The target is a DNA-binding response regulator of the OmpR family from Phyllobacterium.

Target sequence: MTHLSKILIIVPDRGFRRSIEFALEVEGYKAVSFSTMDAASDEIQASKADCAVIDETALKNDSASWNTLRHVPIPVIMLVDRAHPFPEASFVRFLIKPVFGNALITEIRKLTGDKPDPSDTSLRENP

Starting nanobody (VHH), numbered sequentially rather than by an antibody scheme: DVQLQASGGGSVQAGGSLRLSCVASQNIALLDNVGWYRQVPGSQRERVALIREELIFYAGSVEGRFTISRDNAKNSIYLQMNNLKPEDSAVYYCRALGDRMYWGQGTQVTVSS

A model of the two together, with the target as the first chain:
């Protein structure tokens, strides 16, 4: 009942965005999606999502959007059009498009992790 | 595989202080997005404090009262909680990002008025 990780999606292409939404919801995630960084601004600043999936086309020609991502405490999966050498940043992982659903779900599971249930506090260690 | 063990919870009167510790089983210098979350059963988990690279983030409700720190030599993350309020009562979890996100088991903090 409290197992829904919230995933923020920022993907301009409507068809692609909807496909990601459906894939995430089938896997038990709560998807919140937007077509632009500006439309997502309140959700980004609330910082309640476990991670974000962002198509680089939402960021192209906008260095301010890259700086925004650095200052948001949410890990990011960036969807990119081509392979090129990036230094990995601790908050950004890259997937090259076209992205198949199982590859995206795998990366999301890595970033959300196996969250402990607060109702299990009776198992708390006390050495 | 990284194991995180949180400790330091307990009961304290409002206005008091507690210090939480989280010890990692691997070199914490190789981890990032290290932080503390809290949750009351039935409610959404809330980010309390996070260290990401050179940046530190706090929830507005704890800013000025809580201080997160890391000590790489001791593979530890700390949360110093001052001026505690009843609304700070929750299970507190540490987490850190390595090859994937690792979560520690919780430690209960109870603040009585």

All structures and effects on binding described here are computed, and none has been measured.

## Variant 1: F57Y/D99I

F57Y/D99I ranks far worse than the starting design, which remains the template. In the template, CDR2 Phe57 rests against target His71 and Pro73, while the backbone of CDR3 Asp99 hydrogen-bonds to target Arg93. The variant cannot be placed reliably on the target, so its contacts are unknown. Either the added hydroxyl or the exchange of a carboxylate for a branched hydrocarbon could be responsible.

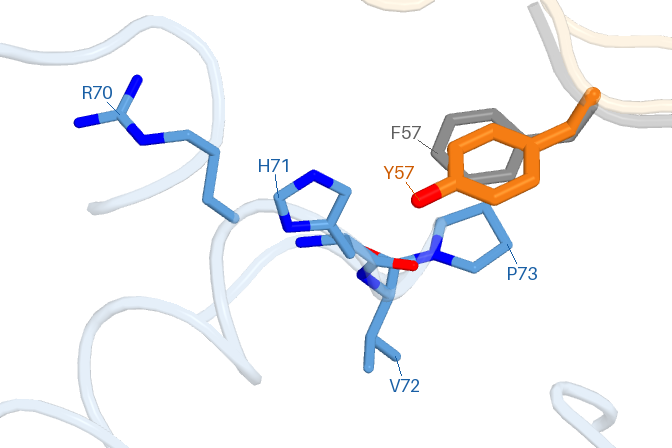
F57Y overlaid on the template near target His71 and Pro73, with the old side chain gray, the new one orange and target residues blue. The close-ups each come from a single predicted structure, whose polar contacts are dashed; the text counts only contacts that most of the models share.

## Variant 2: L55D

L55D is predicted to improve binding. Leu55 in CDR2 lies against target Arg70, and the aspartate replacing it forms a salt bridge with the same residue. The gain plausibly comes from giving the arginine a complementary charge, which leucine cannot offer. This variant becomes the template.

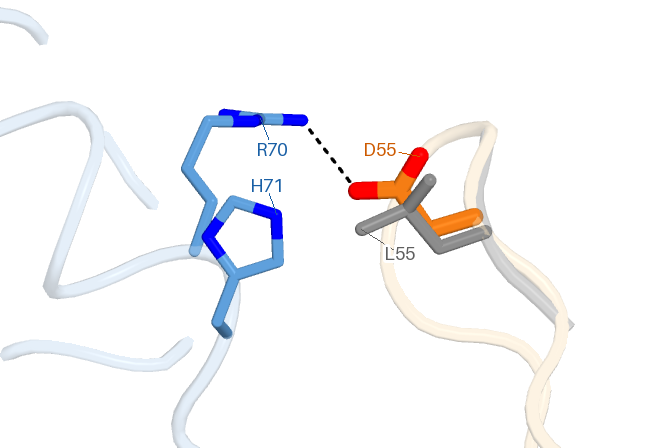
L55D beside target Arg70 and His71.

## Variant 3: R52Y/D55E

Predicted affinity is much lower for R52Y/D55E. In the template, CDR2 Arg52 hydrogen-bonds to the backbone of target Arg70 and Val72 and leans on target Phe91. Tyrosine may be unable to reproduce these bonds, and the longer glutamate could shift the salt bridge to Arg70. No dependable complex is obtained, and the two effects cannot be separated.

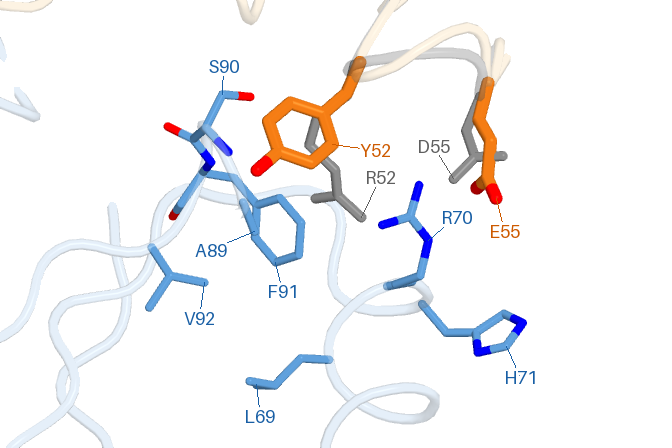
R52Y/D55E superposed on the template, with target Arg70, His71 and Phe91.

## Variant 4: L97M/R100D

The CDR3 pair L97M/R100D is predicted to impair binding severely. Leu97 makes a hydrophobic contact with target Leu111, while Arg100 lies along target Lys110 and forms a salt bridge with target Asp114. The variant's placement is uncertain. Aspartate could repel Asp114, but the longer, more flexible methionine may also contribute.

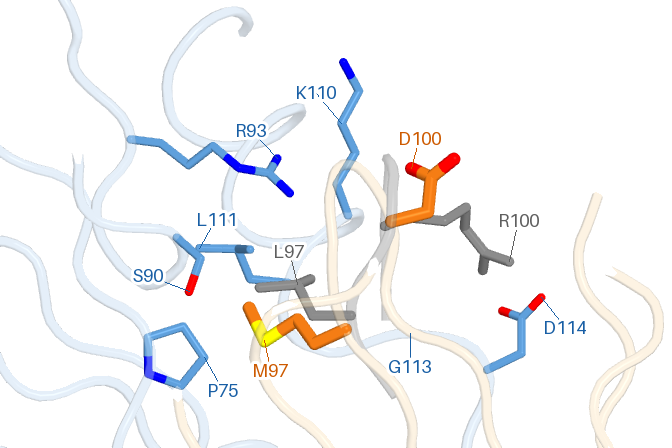
L97M/R100D in the template's pose, near target Lys110, Leu111 and Asp114.

## Variant 5: L97S

L97S alone ranks far worse, and no convincing binding mode emerges. Serine is short and polar, so it probably cannot replace the nonpolar contact between Leu97 and target Leu111. A mutation at this position is therefore enough for a large predicted loss, even with binder Arg100 intact.

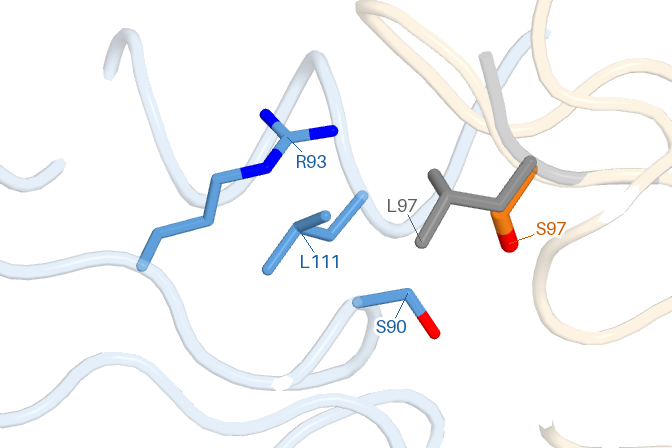
L97S overlaid on the template beside target Ser90, Arg93 and Leu111.

## Variant 6: N33D/D99E

With N33D/D99E, predicted affinity is higher. Glu99 keeps the backbone hydrogen bond that Asp99 makes to target Arg93 and adds a salt bridge to target Lys110, presumably through the reach of its extra methylene. CDR1 residue 33 only grazes target Ser90 and Phe91, whether asparagine or aspartate.

Elsewhere, binder Asp32 gains contact with Phe91 and a hydrogen bond to the Ser90 backbone, and framework Gln44 meets target Lys48. Binder Arg47 and Glu53 lose hydrogen bonds to the backbone of target Ser47 and Ser90, respectively. The new salt bridge is an attractive explanation, but neither mutation is tested alone. Both join L55D in the template.

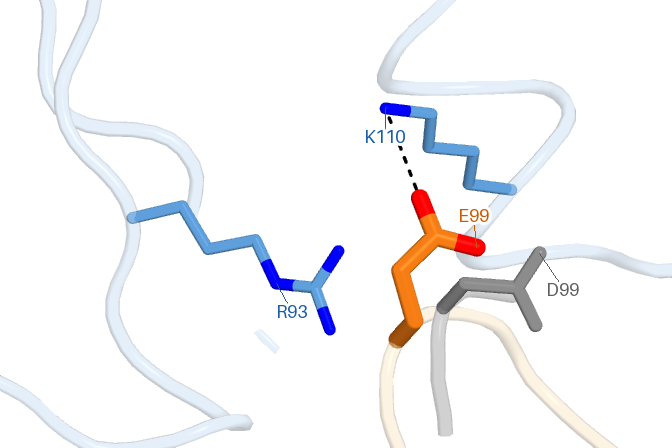
D99E with target Arg93 and Lys110.

## Variant 7: R52Y/L97W

R52Y/L97W ranks far worse than the updated template. There, Arg52 hydrogen-bonds to the backbone of target Val72 and touches target Pro73 and Phe91, while Leu97 nestles among target Pro75, Ser90, Phe91 and Leu111. The variant has no well-defined pose. Rigid aromatic rings may fit poorly at either site, though their individual effects are unresolved here.

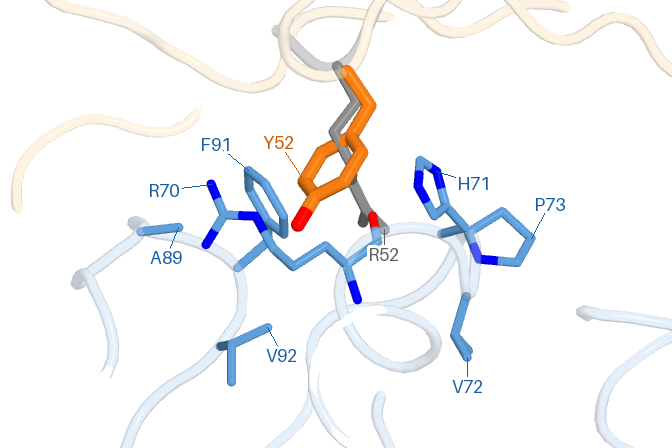
R52Y laid onto the template's pose, near target Val72, Pro73 and Phe91.

## Variant 8: L97N

A large drop in predicted affinity follows L97N, leaving the complex poorly defined. Asparagine is close to leucine in size but would bring a polar amide to the surface formed by target Pro75, Phe91 and Leu111. Together with the serine result, this suggests that the site needs nonpolar character as well as volume.

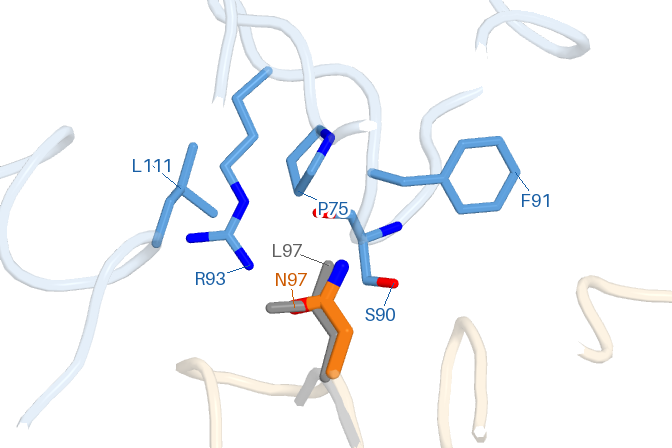
L97N superposed on the template among target Pro75, Phe91 and Leu111.

## Variant 9: R52V

R52V is predicted to impair binding greatly, and the modelled arrangement is unreliable. The short valine side chain has no donor with which to replace the hydrogen bond from Arg52 to the backbone of target Val72. It probably also covers less of target Pro73 and Phe91.

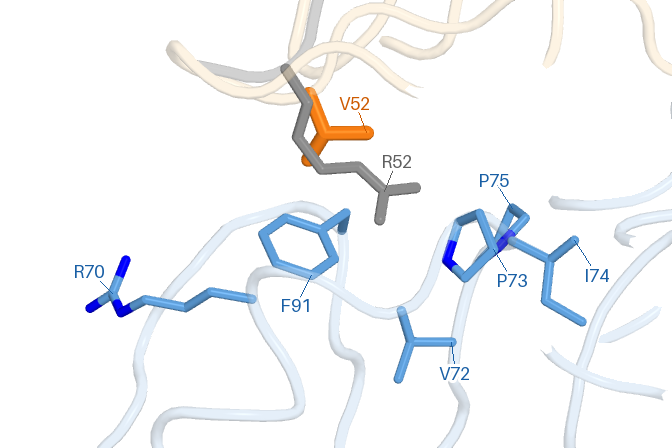
R52V with target Val72, Pro73 and Phe91.

## Variant 10: R52W

R52W also ranks far worse, with no trustworthy pose. Tryptophan offers a broad surface and a hydrogen-bond donor, but its rigid ring may be unable to reach the backbone of target Val72 while fitting against Pro73 and Phe91. Bulk alone does not appear to substitute for arginine.

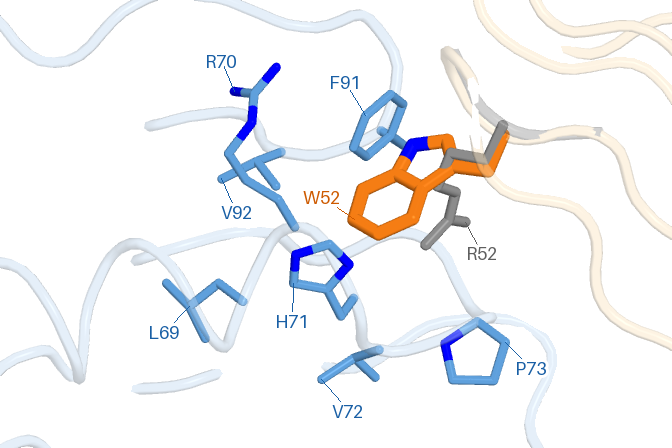
R52W overlaid on the template, near target Val72, Pro73 and Phe91.

## Variant 11: F57I/G98E

Predicted affinity is essentially unchanged by F57I/G98E, and the template is retained. Phe57 contacts target His71, whereas Ile57 contacts target Pro73. In CDR3, Glu98 preserves the glycine's backbone hydrogen bond to target Arg93 without adding a salt bridge.

Binder Asp33 settles against target Phe91, and binder Arg52 gains a hydrogen bond to the backbone of target Ile74. Framework Arg47 gains packing against target Ser47 but loses its bond to the Pro73 backbone. Both mutations seem tolerated, although opposing effects could be cancelling.

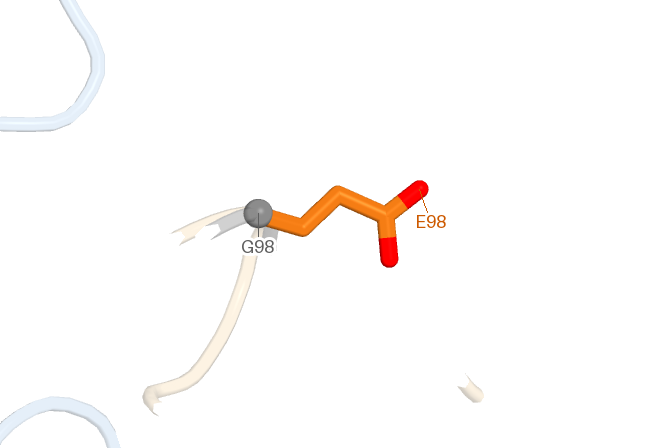
G98E, with no target residue close enough to be drawn.

## Variant 12: R52W/E53Y

R52W/E53Y has much lower predicted affinity and gives no reliable interface. Besides replacing Arg52, it removes the charge of CDR2 Glu53, which forms a salt bridge with target Arg70 and rests against target Phe91. Since R52W alone already ranks far worse, the pair says little about tyrosine at position 53.

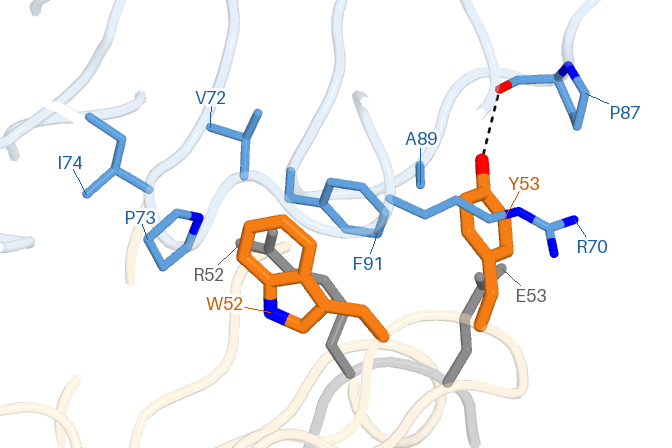
R52W/E53Y beside target Arg70, Val72, Pro73 and Phe91.

## Variant 13: L97S/G98N

L97S/G98N is predicted to impair binding sharply, and its contacts cannot be assigned. Loss of the leucine's packing around target Phe91 and Leu111 is probably sufficient, given the earlier result for L97S. Gly98 bonds to target Arg93 through its backbone, which asparagine could in principle also do, but the second mutation provides no rescue.

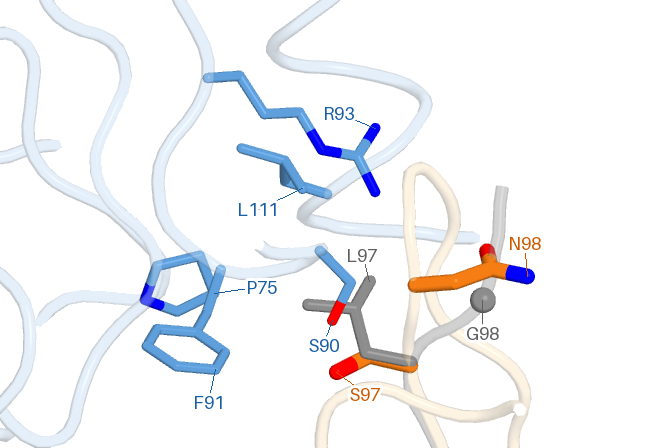
L97S/G98N in the template's pose, with target Phe91, Arg93 and Leu111.

## Variant 14: D32E/R52M

D32E/R52M ranks far worse, without a credible docked structure. CDR1 Asp32 hydrogen-bonds to the side chain and backbone of target Ser90 and touches target Phe91, an arrangement that a longer acid might disturb. Methionine keeps much of the length and flexibility of Arg52 but cannot donate its hydrogen bond. That loss fits the other results at position 52, although D32E may share responsibility.

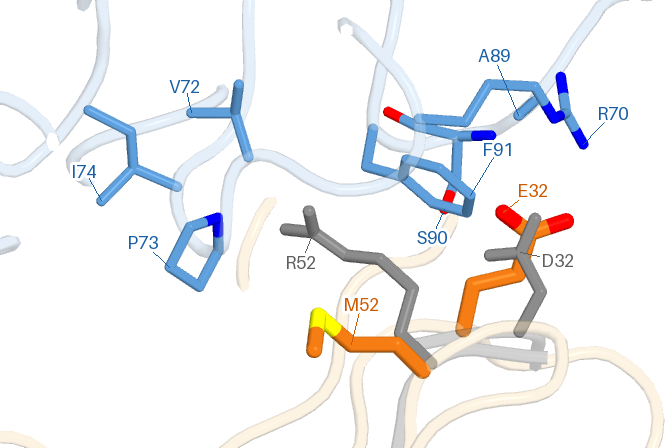
D32E/R52M superposed on the template, near target Val72, Ser90 and Phe91.

## Variant 15: L97W

For L97W alone, predicted affinity is far lower and the binding mode is uncertain. Tryptophan is hydrophobic but may be too large for the space that leucine occupies among target Pro75, Ser90, Phe91 and Leu111. Shape therefore seems to matter alongside nonpolar character.

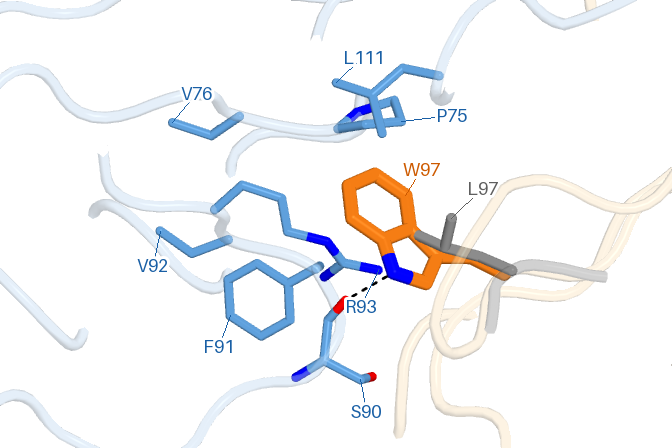
L97W among target Pro75, Ser90, Phe91 and Leu111.

## Variant 16: D33V

D33V is predicted to impair binding severely, and the nanobody has no secure placement. Asp33 makes only glancing contact with target Ser90 and Phe91, so the contacts do not explain the result. Because asparagine and aspartate both support a modelled complex, the nonpolar, β-branched valine might instead disturb the conformation of CDR1.

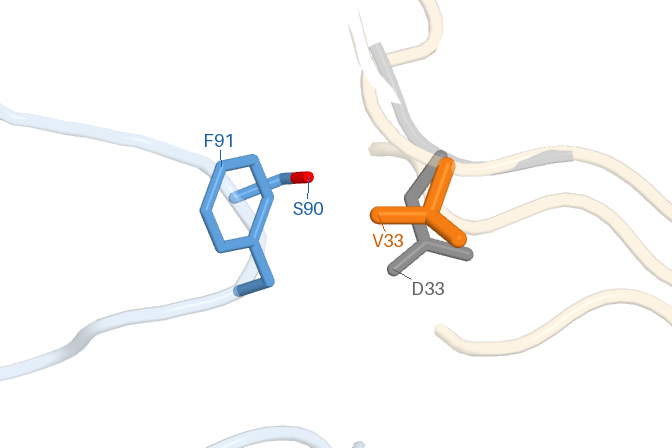
D33V overlaid on the template beside target Ser90 and Phe91.

## Variant 17: R52K

R52K ranks worse, though by less than the other replacements of Arg52. Lysine keeps the hydrogen bond to the backbone of target Val72 and adds one to that of Ile74, but it lies against target Arg70 and Val72 instead of Pro73 and Phe91. Binder Asp32 loses its contact with Phe91 and its bond to the backbone of target Ser90, and framework Gln44 parts from target Lys48. Binder Arg100 gains a salt bridge to target Asp114.

A flexible, positively charged donor appears to preserve the pose, while the flat guanidinium group of arginine may better support the surrounding packing.

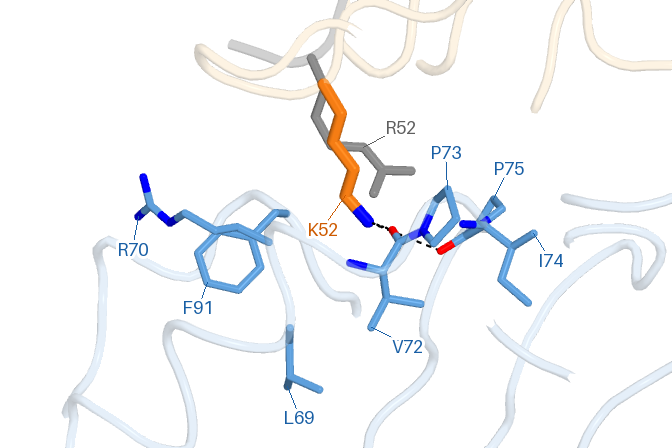
R52K with target Arg70, Val72, Ile74 and Phe91.

## Variant 18: L97K

Predicted affinity is much lower with L97K, which yields no dependable complex. Despite its aliphatic stem, lysine would bring a charge to the site where leucine meets target Pro75, Phe91 and Leu111. The cost of partly burying that charge is a likely explanation, and the template keeps Leu97.

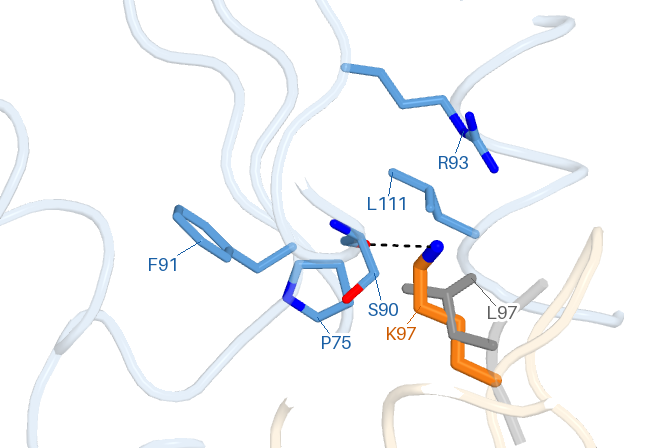
L97K near target Pro75, Phe91 and Leu111.

## The resulting design and the target's preferences

The best design is variant 6, which carries N33D/L55D/D99E relative to the start. It ranks far better than the starting nanobody, and its interface is predicted with moderate confidence.

Final sequence: DVQLQASGGGSVQAGGSLRLSCVASQNIALLDDVGWYRQVPGSQRERVALIREEDIFYAGSVEGRFTISRDNAKNSIYLQMNNLKPEDSAVYYCRALGERMYWGQGTQVTVSS

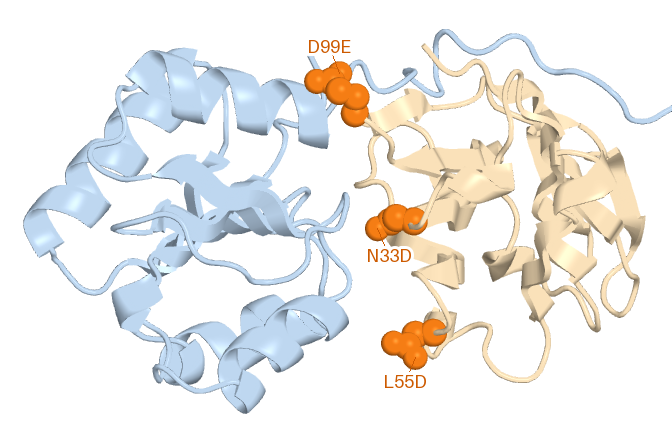
The whole final complex, with the target pale blue, the binder pale orange and the side chains changed by N33D/L55D/D99E as orange spheres.

The predictions most clearly favor retaining binder Arg52 and Leu97. Position 52 suits a long, cationic donor that reaches the target backbone at Val72 while resting on Pro73 and Phe91, and even lysine is an inferior substitute. Position 97 suits a medium-sized aliphatic side chain against target Pro75, Phe91 and Leu111. Binder Met101 also meets target Lys110 and Leu111, and framework residues including Arg45, Tyr93 and Trp103 contact the target loop from Lys115 to Pro118, but their preferences are untested.

Around this core, the predictions favor acidic side chains near the target's basic residues, with Glu53 and Asp55 toward target Arg70 and Glu99 toward target Lys110. The Asp55 salt bridge appears when the mutation is introduced but is absent from the final model, and the benefit of Glu99 is seen only together with Asp33. Small polar residues suit CDR1 beside target Ser90, while binder positions 57 and 98 show some latitude. The changes the predictions disfavor most clearly are uncharged replacements of Arg52, polar, charged or bulky aromatic replacements of Leu97, and valine at position 33.